The problem at this site is how to cover greasy side chains while satisfying the charged ones between them. The target is a HAD family phosphatase from Bacillota, possibly a single domain of it, and its largely helical face mixes leucines and aromatic rings with lysines, carboxylates and amides.

Target sequence: MTKRQKNIIKKPELVLIDFDGVISKNSVQLNIESAYKFINQYTPIPYEAILGYVKSTISFSMEHTISFLLSSLGIEDKFLGFKQEQAFTKLYDNNLISIENDFYQFLDFCNQNSIRYLVYSSADKEVKRLSTVIDRIGDDSIFNLKGRSKANYNTYLETAEELGINLKKCVYIDDTPLALRTGKLHGMTTVMMINDDFTIKDYKIFSSYIDYKINSFIELLEIFKNNIGLCQ

The binder is a nanobody, which starts as: QVQLQESGGGLVQPGGSLRLSCAASGSIDSLGALGWYRQDPGKGRELVALIFSVGKPKYAGSVKGRFTISRDNAKNTVYLEMSSLKPEDTAVYYCNALDFDEDYGAEFFWGQGTQVTVSS

In silico complex, binder last:
Amino acid sequence: MTKRQKNIIKKPELVLIDFDGVISKNSVQLNIESAYKFINQYTPIPYEAILGYVKSTISFSMEHTISFLLSSLGIEDKFLGFKQEQAFTKLYDNNLISIENDFYQFLDFCNQNSIRYLVYSSADKEVKRLSTVIDRIGDDSIFNLKGRSKANYNTYLETAEELGINLKKCVYIDDTPLALRTGKLHGMTTVMMINDDFTIKDYKIFSSYIDYKINSFIELLEIFKNNIGLCQ
Amino acid sequence: QVQLQESGGGLVQPGGSLRLSCAASGSIDSLGALGWYRQDPGKGRELVALIFSVGKPKYAGSVKGRFTISRDNAKNTVYLEMSSLKPEDTAVYYCNALDFDEDYGAEFFWGQGTQVTVSS
């Protein structure tokens, strides 16, 4: 019939959804552009080198990623985190970070089927500011990661403990293969959002940790309808 | 400080093409990002396309493959080439510029918008 047995997964206890590169497709690029201009005041560095460094340090916050890069160049700026927070605030206030309509369709589906979800972002403070200016992402829908890394195995155990949930009953959507690998090690169903910034070819060794690949939230809806058994 | 003026909107039939232009009052060479947004009545502005000082342009999923953003730094102009237009592309289109400074400062500039209407 099919190559794969029909995967009858009960309704998930929780859906964890990354923000940057998943809900918002432009926020990573805007932050890299800001970092490019900032770093180039000290030394000329090609954009491709900054992008390669970001790809190598994915799953850390953008602040940590830029700090690692600056450190490798012998540059220190003790106010970097504060400066980045101010820049992100301005991006939010000027509506440059926008959310595609298919995410709202997914939220409607979740609500109609009583599926819990949380935004699970390393940029949780910045996403909370966004919740005051965009529709349908409330403050209580954003998980507080407390600066923990999504590459850290223990982060997910702490998440489960704080929420009183079983990780093996969670669906996890992210655009970064390393975070998805860590989630898979906890038994989560893993979904990679494909975007222009990261491709599976760049992270081929993580392919076995990714259960589904999607290009849109519409495709995620189809996975839920076909594989989770939400016909009631 | 940068003033943006859109032009090239109008009425077009489904499947048609239009070219929007955004003229800047000053140099666009040093700007971090330039973009096009669109807005239906009663809704927020939706990102259509962004072009950066370096790197590849970004597009909304609904327009990818049909729209192309470009910049002409000598003319201080940003373009949006729109093809295979659909009634769903009907909106007011706004040009936007983002200027990052060396201390992570950011300034934003918006045009007044140009109407695009796709109907038979």

Each candidate is made from the template, the best design so far, and compared with it. All structures and effects here come from computation, and none has been measured.

## Candidate 1: positions 52 and 105

Mutating phenylalanine 52 to glutamate and glycine 105 to alanine is predicted to impair binding. In the template, Phe52 of CDR2 lies against the target's Gln29, Leu30 and Glu33, while Gly105 of CDR3 has no steady partner. The mutant cannot be placed reliably. A carboxylate beside Glu33 is a plausible culprit, but the two mutations cannot be separated.

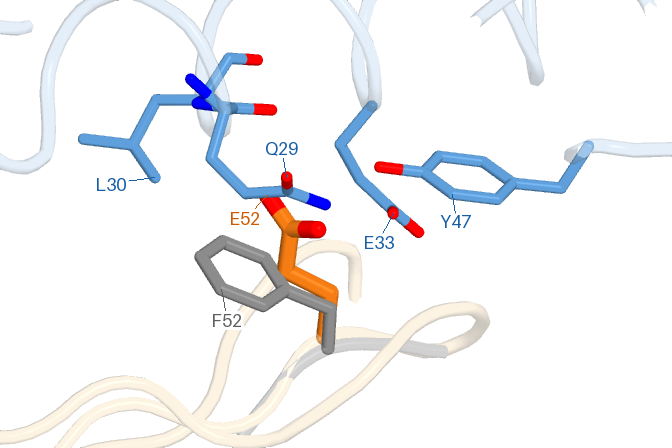
Phenylalanine 52 to glutamate, laid onto the template's pose, with the old side chain gray, the new one orange, and target Gln29, Leu30, Glu33 and Tyr47 blue. The close-ups each come from a single predicted structure, whose polar contacts are dashed; the text counts only contacts that most of the models share.

## Candidate 2: position 54

With valine 54 to leucine, computed binding goes down. This CDR2 valine rests on the target's Tyr47, and the leucine version finds no dependable pose. Both are hydrophobic, so the difficulty may lie in leucine's extra length or different branching.

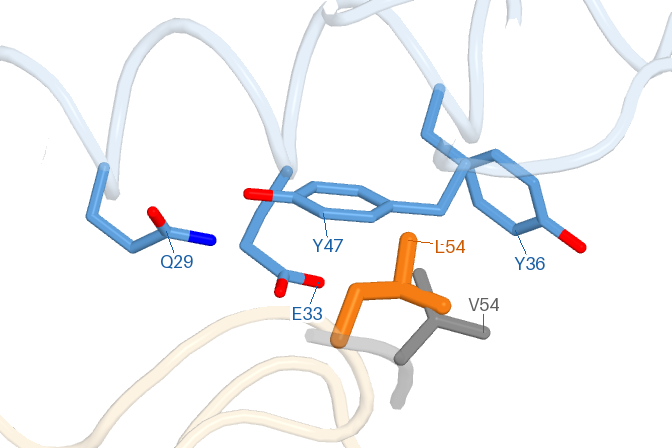
Valine 54 to leucine, with target Gln29, Glu33, Tyr36 and Tyr47.

## Candidate 3: position 108

The predicted effect of phenylalanine 108 to histidine is negative. Phe108, in CDR3, covers the target's Lys90, Leu91, Asn94 and Leu96. Where histidine would sit is uncertain, but a smaller, more polar ring probably makes a poorer cover for the leucines.

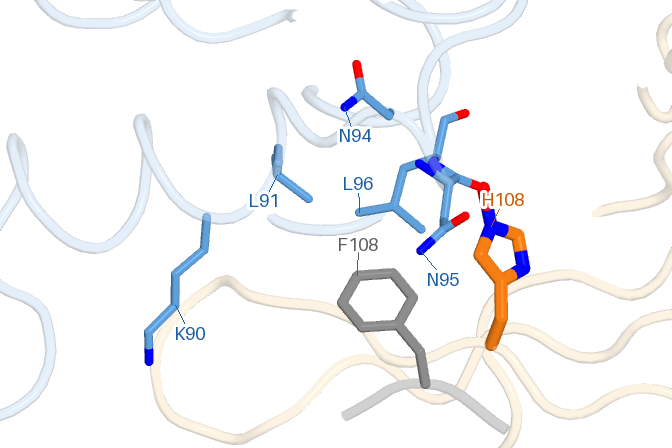
Phenylalanine 108 to histidine, beside target Lys90, Leu91, Asn94 and Leu96.

## Candidate 4: position 53

Changing serine 53 to isoleucine is predicted to diminish binding. The serine, in CDR2, hydrogen-bonds to the target's Glu33. No trustworthy pose emerges for the mutant, but isoleucine has no hydroxyl and presumably deprives that carboxylate of a partner.

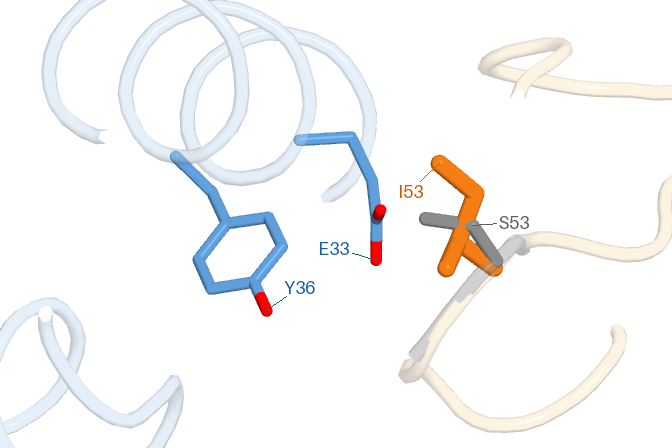
Serine 53 to isoleucine, with target Glu33 and Tyr36.

## Candidate 5: positions 55 and 100

Glycine 55 to threonine with phenylalanine 100 to aspartate is expected to give a weaker binder. Gly55 in CDR2 makes no steady contact, whereas Phe100 in CDR3 sits among the target's Glu33, Ser34, Lys37 and Leu91, its backbone hydrogen-bonded to Lys37. Trading that ring for a charge near Glu33 looks costly, though the new pose is unresolved and the threonine may contribute.

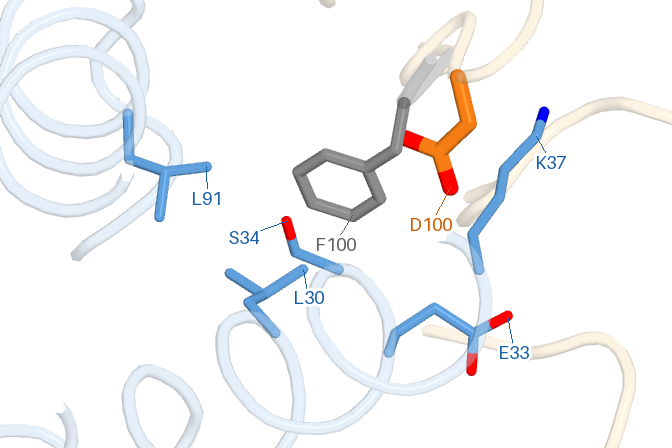
Phenylalanine 100 to aspartate, laid onto the template's pose, with target Leu30, Glu33, Ser34, Lys37 and Leu91.

## Candidate 6: position 52

Computed binding goes down with phenylalanine 52 to tyrosine. The ring facing the target's Gln29, Leu30 and Glu33 gains only a hydroxyl, yet the complex no longer models convincingly. Taken with the earlier glutamate, this suggests a spot that tolerates added polarity poorly.

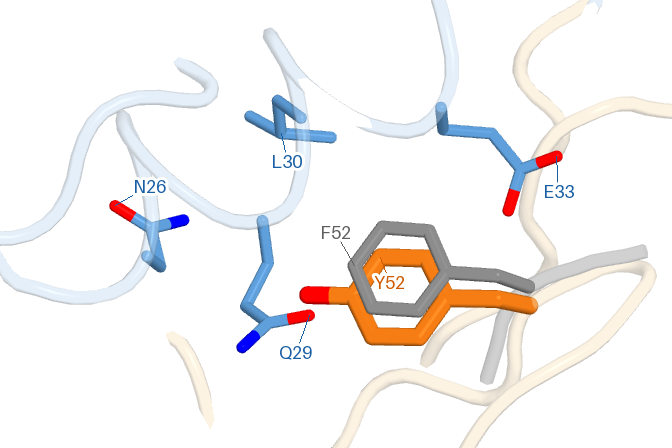
Phenylalanine 52 to tyrosine, near target Asn26, Gln29, Leu30 and Glu33.

## Candidate 7: position 53

Mutating serine 53 to arginine is predicted to boost binding greatly. The hydrogen bond to the target's Glu33 becomes a salt bridge, and the longer side chain lies against its Tyr36. Elsewhere, the binder's Glu102 gains contact with target Lys37. Arginine probably suits this spot because it offers both a charge for the carboxylate and a broad surface for the ring. This candidate becomes the template.

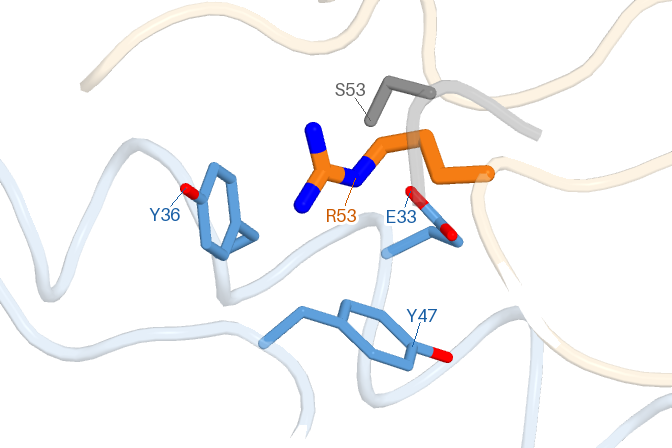
Serine 53 to arginine, with target Glu33, Tyr36 and Tyr47.

## Candidate 8: position 105

Glycine 105 to asparagine has a negative predicted effect. The glycine has no steady contact, and the asparagine only grazes the target's Lys83 and Gln86. Packing is reshuffled elsewhere, with some gains, but the binder's Lys58 loses its salt bridge to target Asp197, and Phe100 its backbone hydrogen bond to target Lys37. The loop may depend on glycine's backbone freedom.

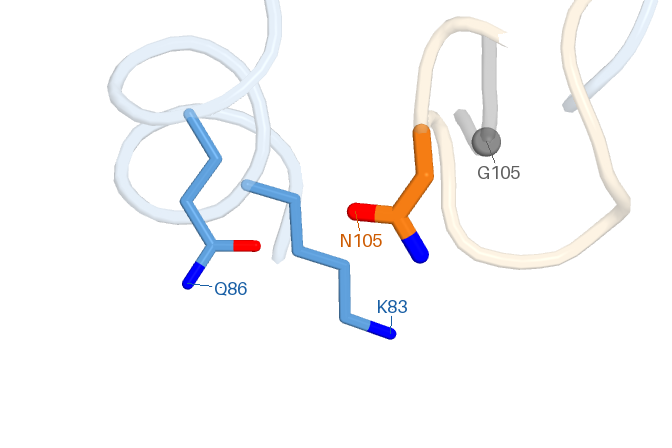
Glycine 105 to asparagine, with target Lys83 and Gln86.

## Candidate 9: positions 100 and 108

Combining phenylalanine 100 to lysine with phenylalanine 108 to asparagine is predicted to impair binding severely. Both template rings touch the target's Leu91, with Phe108 also reaching its Leu96, and the mutant has no reliable pose. Polar replacements likely leave this hydrophobic patch uncovered, though each one's share is unknown.

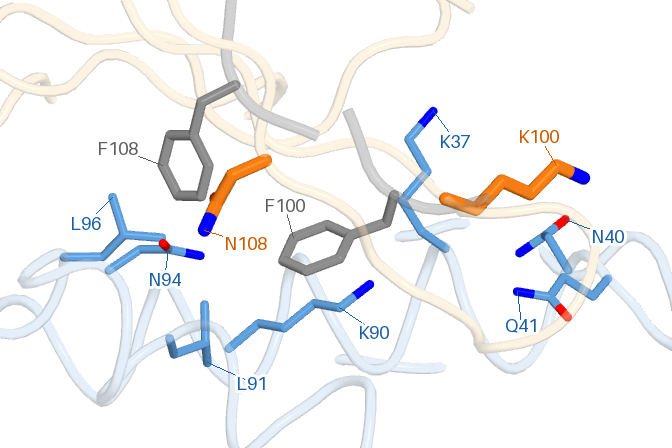
Phenylalanine 100 to lysine and phenylalanine 108 to asparagine, with target residues including Lys37, Gln41, Leu91 and Leu96.

## Candidate 10: position 53

Arginine 53 to phenylalanine is expected to make a much weaker binder. A phenyl ring could in principle still meet the target's Tyr36, but cannot replace the salt bridge to Glu33. The mutant's placement is uncertain; as with isoleucine, the inference is that hydrophobic bulk alone does not serve here.

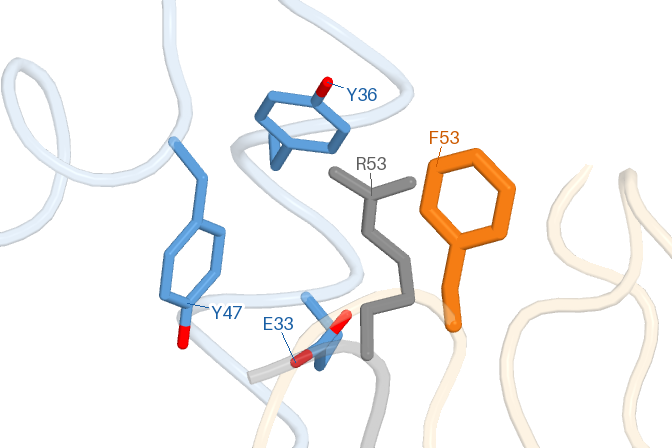
Arginine 53 to phenylalanine, beside target Glu33, Tyr36 and Tyr47.

## Candidate 11: positions 32 and 58

Together, glycine 32 to alanine and lysine 58 to histidine are predicted to improve binding. In CDR1, Ala32 settles against the target's Glu33, which the glycine only brushes. In CDR2, His58 gives up lysine's salt bridge to target Asp197, instead contacting Lys25 and Asn26 and hydrogen-bonding to Ser98. The binder's Ala106 also reaches target Lys90, while Phe52 slips off Glu33. Closer packing may outweigh the lost ion pair, but neither mutation can be credited alone. Both enter the template.

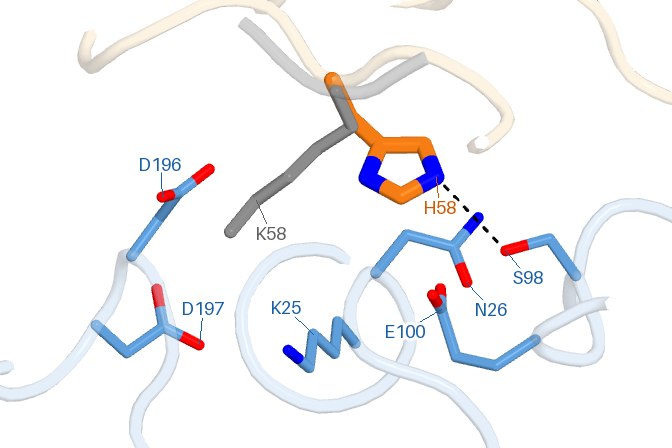
Lysine 58 to histidine, with target residues including Lys25, Asn26, Ser98 and Asp197.

## Candidate 12: position 108

Phenylalanine 108 to leucine is predicted to diminish binding. Leucine keeps contact with the target's Asn94 and Leu96 but not Lys90, and the binder's Tyr104 loses touch with target Ala87. Since histidine also falls short, the position seems to need both size and hydrophobicity.

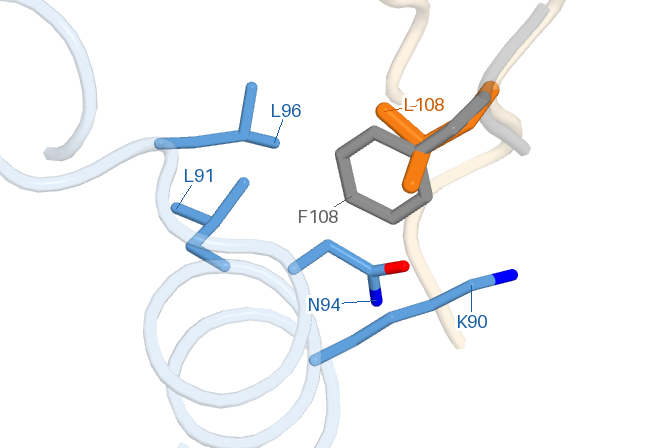
Phenylalanine 108 to leucine, with target Lys90, Leu91, Asn94 and Leu96.

## Candidate 13: positions 104 and 108

With tyrosine 104 to glycine and phenylalanine 108 to histidine, computed binding goes down sharply. Tyr104 of CDR3 nestles among the target's Ser34, Ala35, Phe38, Leu80, Lys83 and Ala87 and hydrogen-bonds to Gln84. Glycine merely skims Ala87 and Lys90, and His108 hardly reaches Leu96. The nanobody shifts, gaining CDR2 contacts but losing the salt bridge from its Asp103 to Lys83. His108 is already unfavorable alone on an earlier template, and removing the tyrosine probably adds to the damage.

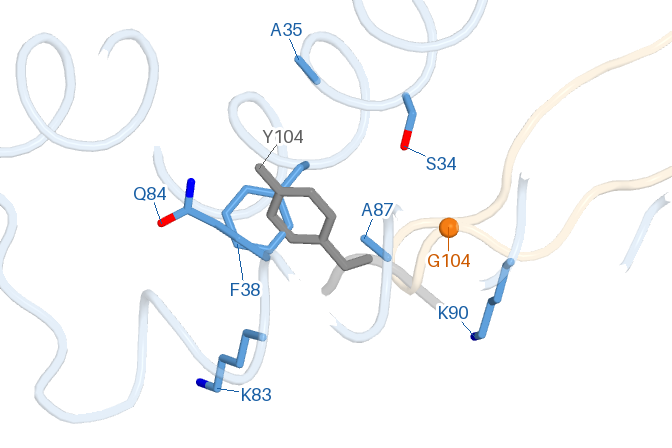
Tyrosine 104 to glycine, among target residues including Ser34, Phe38, Lys83, Gln84 and Ala87.

## Candidate 14: positions 99 and 103

The predicted effect of aspartate 99 to serine with aspartate 103 to phenylalanine is strongly negative. These CDR3 aspartates pair with the target's Lys37 and Lys83, respectively, although Asp103 also lies near the like charge of target Asp77. The mutant yields no credible pose. Losing the salt bridges likely costs more than easing that repulsion returns, but either mutation could dominate.

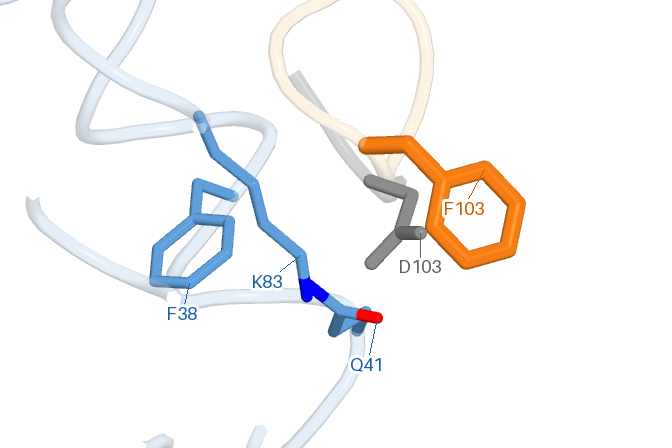
Aspartate 103 to phenylalanine, with target Phe38, Gln41 and Lys83.

## Candidate 15: position 57

Computed binding goes up with proline 57 to leucine. Neither residue at this CDR2 position steadily touches the target, so direct contacts do not explain it. The neighboring Lys56, however, gains a salt bridge to target Asp197 and contact with Gln29. The binder's Phe100 reaches target Leu30, while Tyr104 loses its hydrogen bond to Gln84 and its contact with Ala87. Releasing proline's backbone constraint may let the loop settle differently. The mutation is kept.

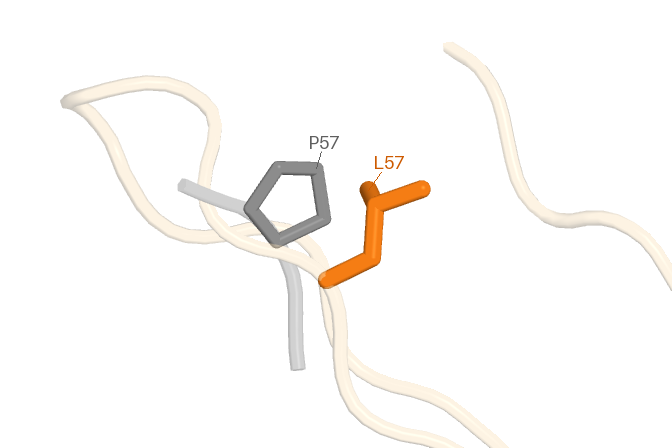
Proline 57 to leucine, with no target residue close enough to be drawn.

## Candidate 16: positions 53 and 100

Arginine 53 to leucine with phenylalanine 100 to methionine is expected to give a far weaker binder. In the template, Arg53 pairs with the target's Glu33, and Phe100 spans its Leu30, Glu33, Ser34, Lys37 and Leu91. The mutant's position cannot be pinned down. Leucine cannot form the salt bridge, and flexible methionine may fill the ring's space poorly, but their effects are not separable.

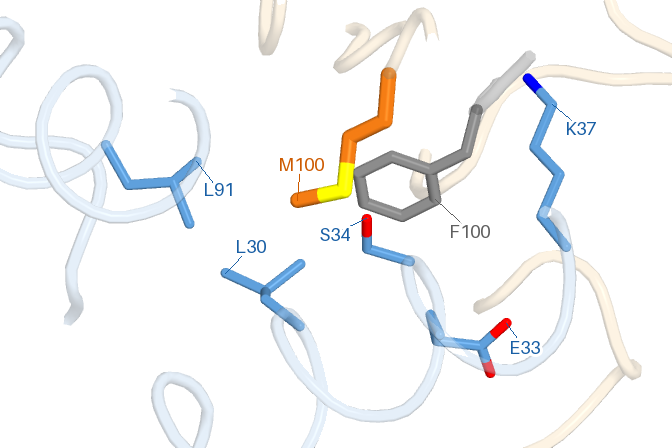
Phenylalanine 100 to methionine, with target Leu30, Glu33, Ser34, Lys37 and Leu91.

## What this target wants

The best design carries glycine 32 to alanine, serine 53 to arginine, proline 57 to leucine and lysine 58 to histidine. Its interface is modelled with confidence, and it is predicted to bind far better than the starting nanobody.

Final sequence: QVQLQESGGGLVQPGGSLRLSCAASGSIDSLAALGWYRQDPGKGRELVALIFRVGKLHYAGSVKGRFTISRDNAKNTVYLEMSSLKPEDTAVYYCNALDFDEDYGAEFFWGQGTQVTVSS

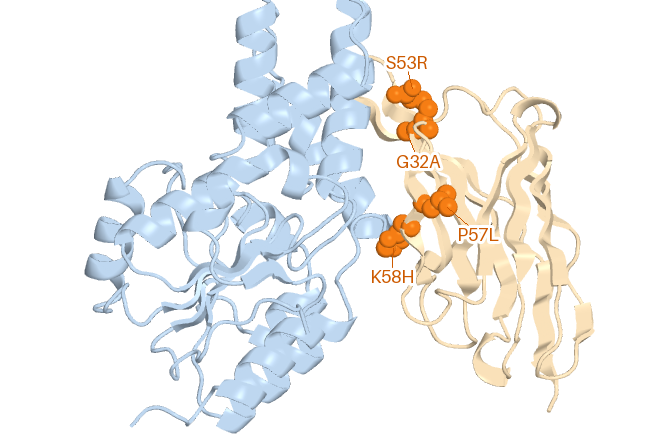
The whole final complex, with the target pale blue, the binder pale orange and the side chains that differ from the start as orange spheres.

The predictions favor a binder that matches this face's charges while covering its hydrophobic patches with rings. The clearest gain is arginine at 53, against the target's Glu33 and Tyr36, flanked by phenylalanine at 52 and compact valine at 54. Ala32 and His58 are favored as a pair, and Leu57 appears to help indirectly.

In CDR3, the predictions favor phenylalanine at 108, over the target's Leu91 and Leu96, and glycine at 105. They also support keeping aromatic Phe100 and Tyr104, and acidic Asp99 and Asp103 opposite the target's Lys37 and Lys83, though that evidence comes only from paired mutations. They argue against purely hydrophobic residues at 53, a longer side chain at 54, and smaller or more polar substitutes for the interface rings.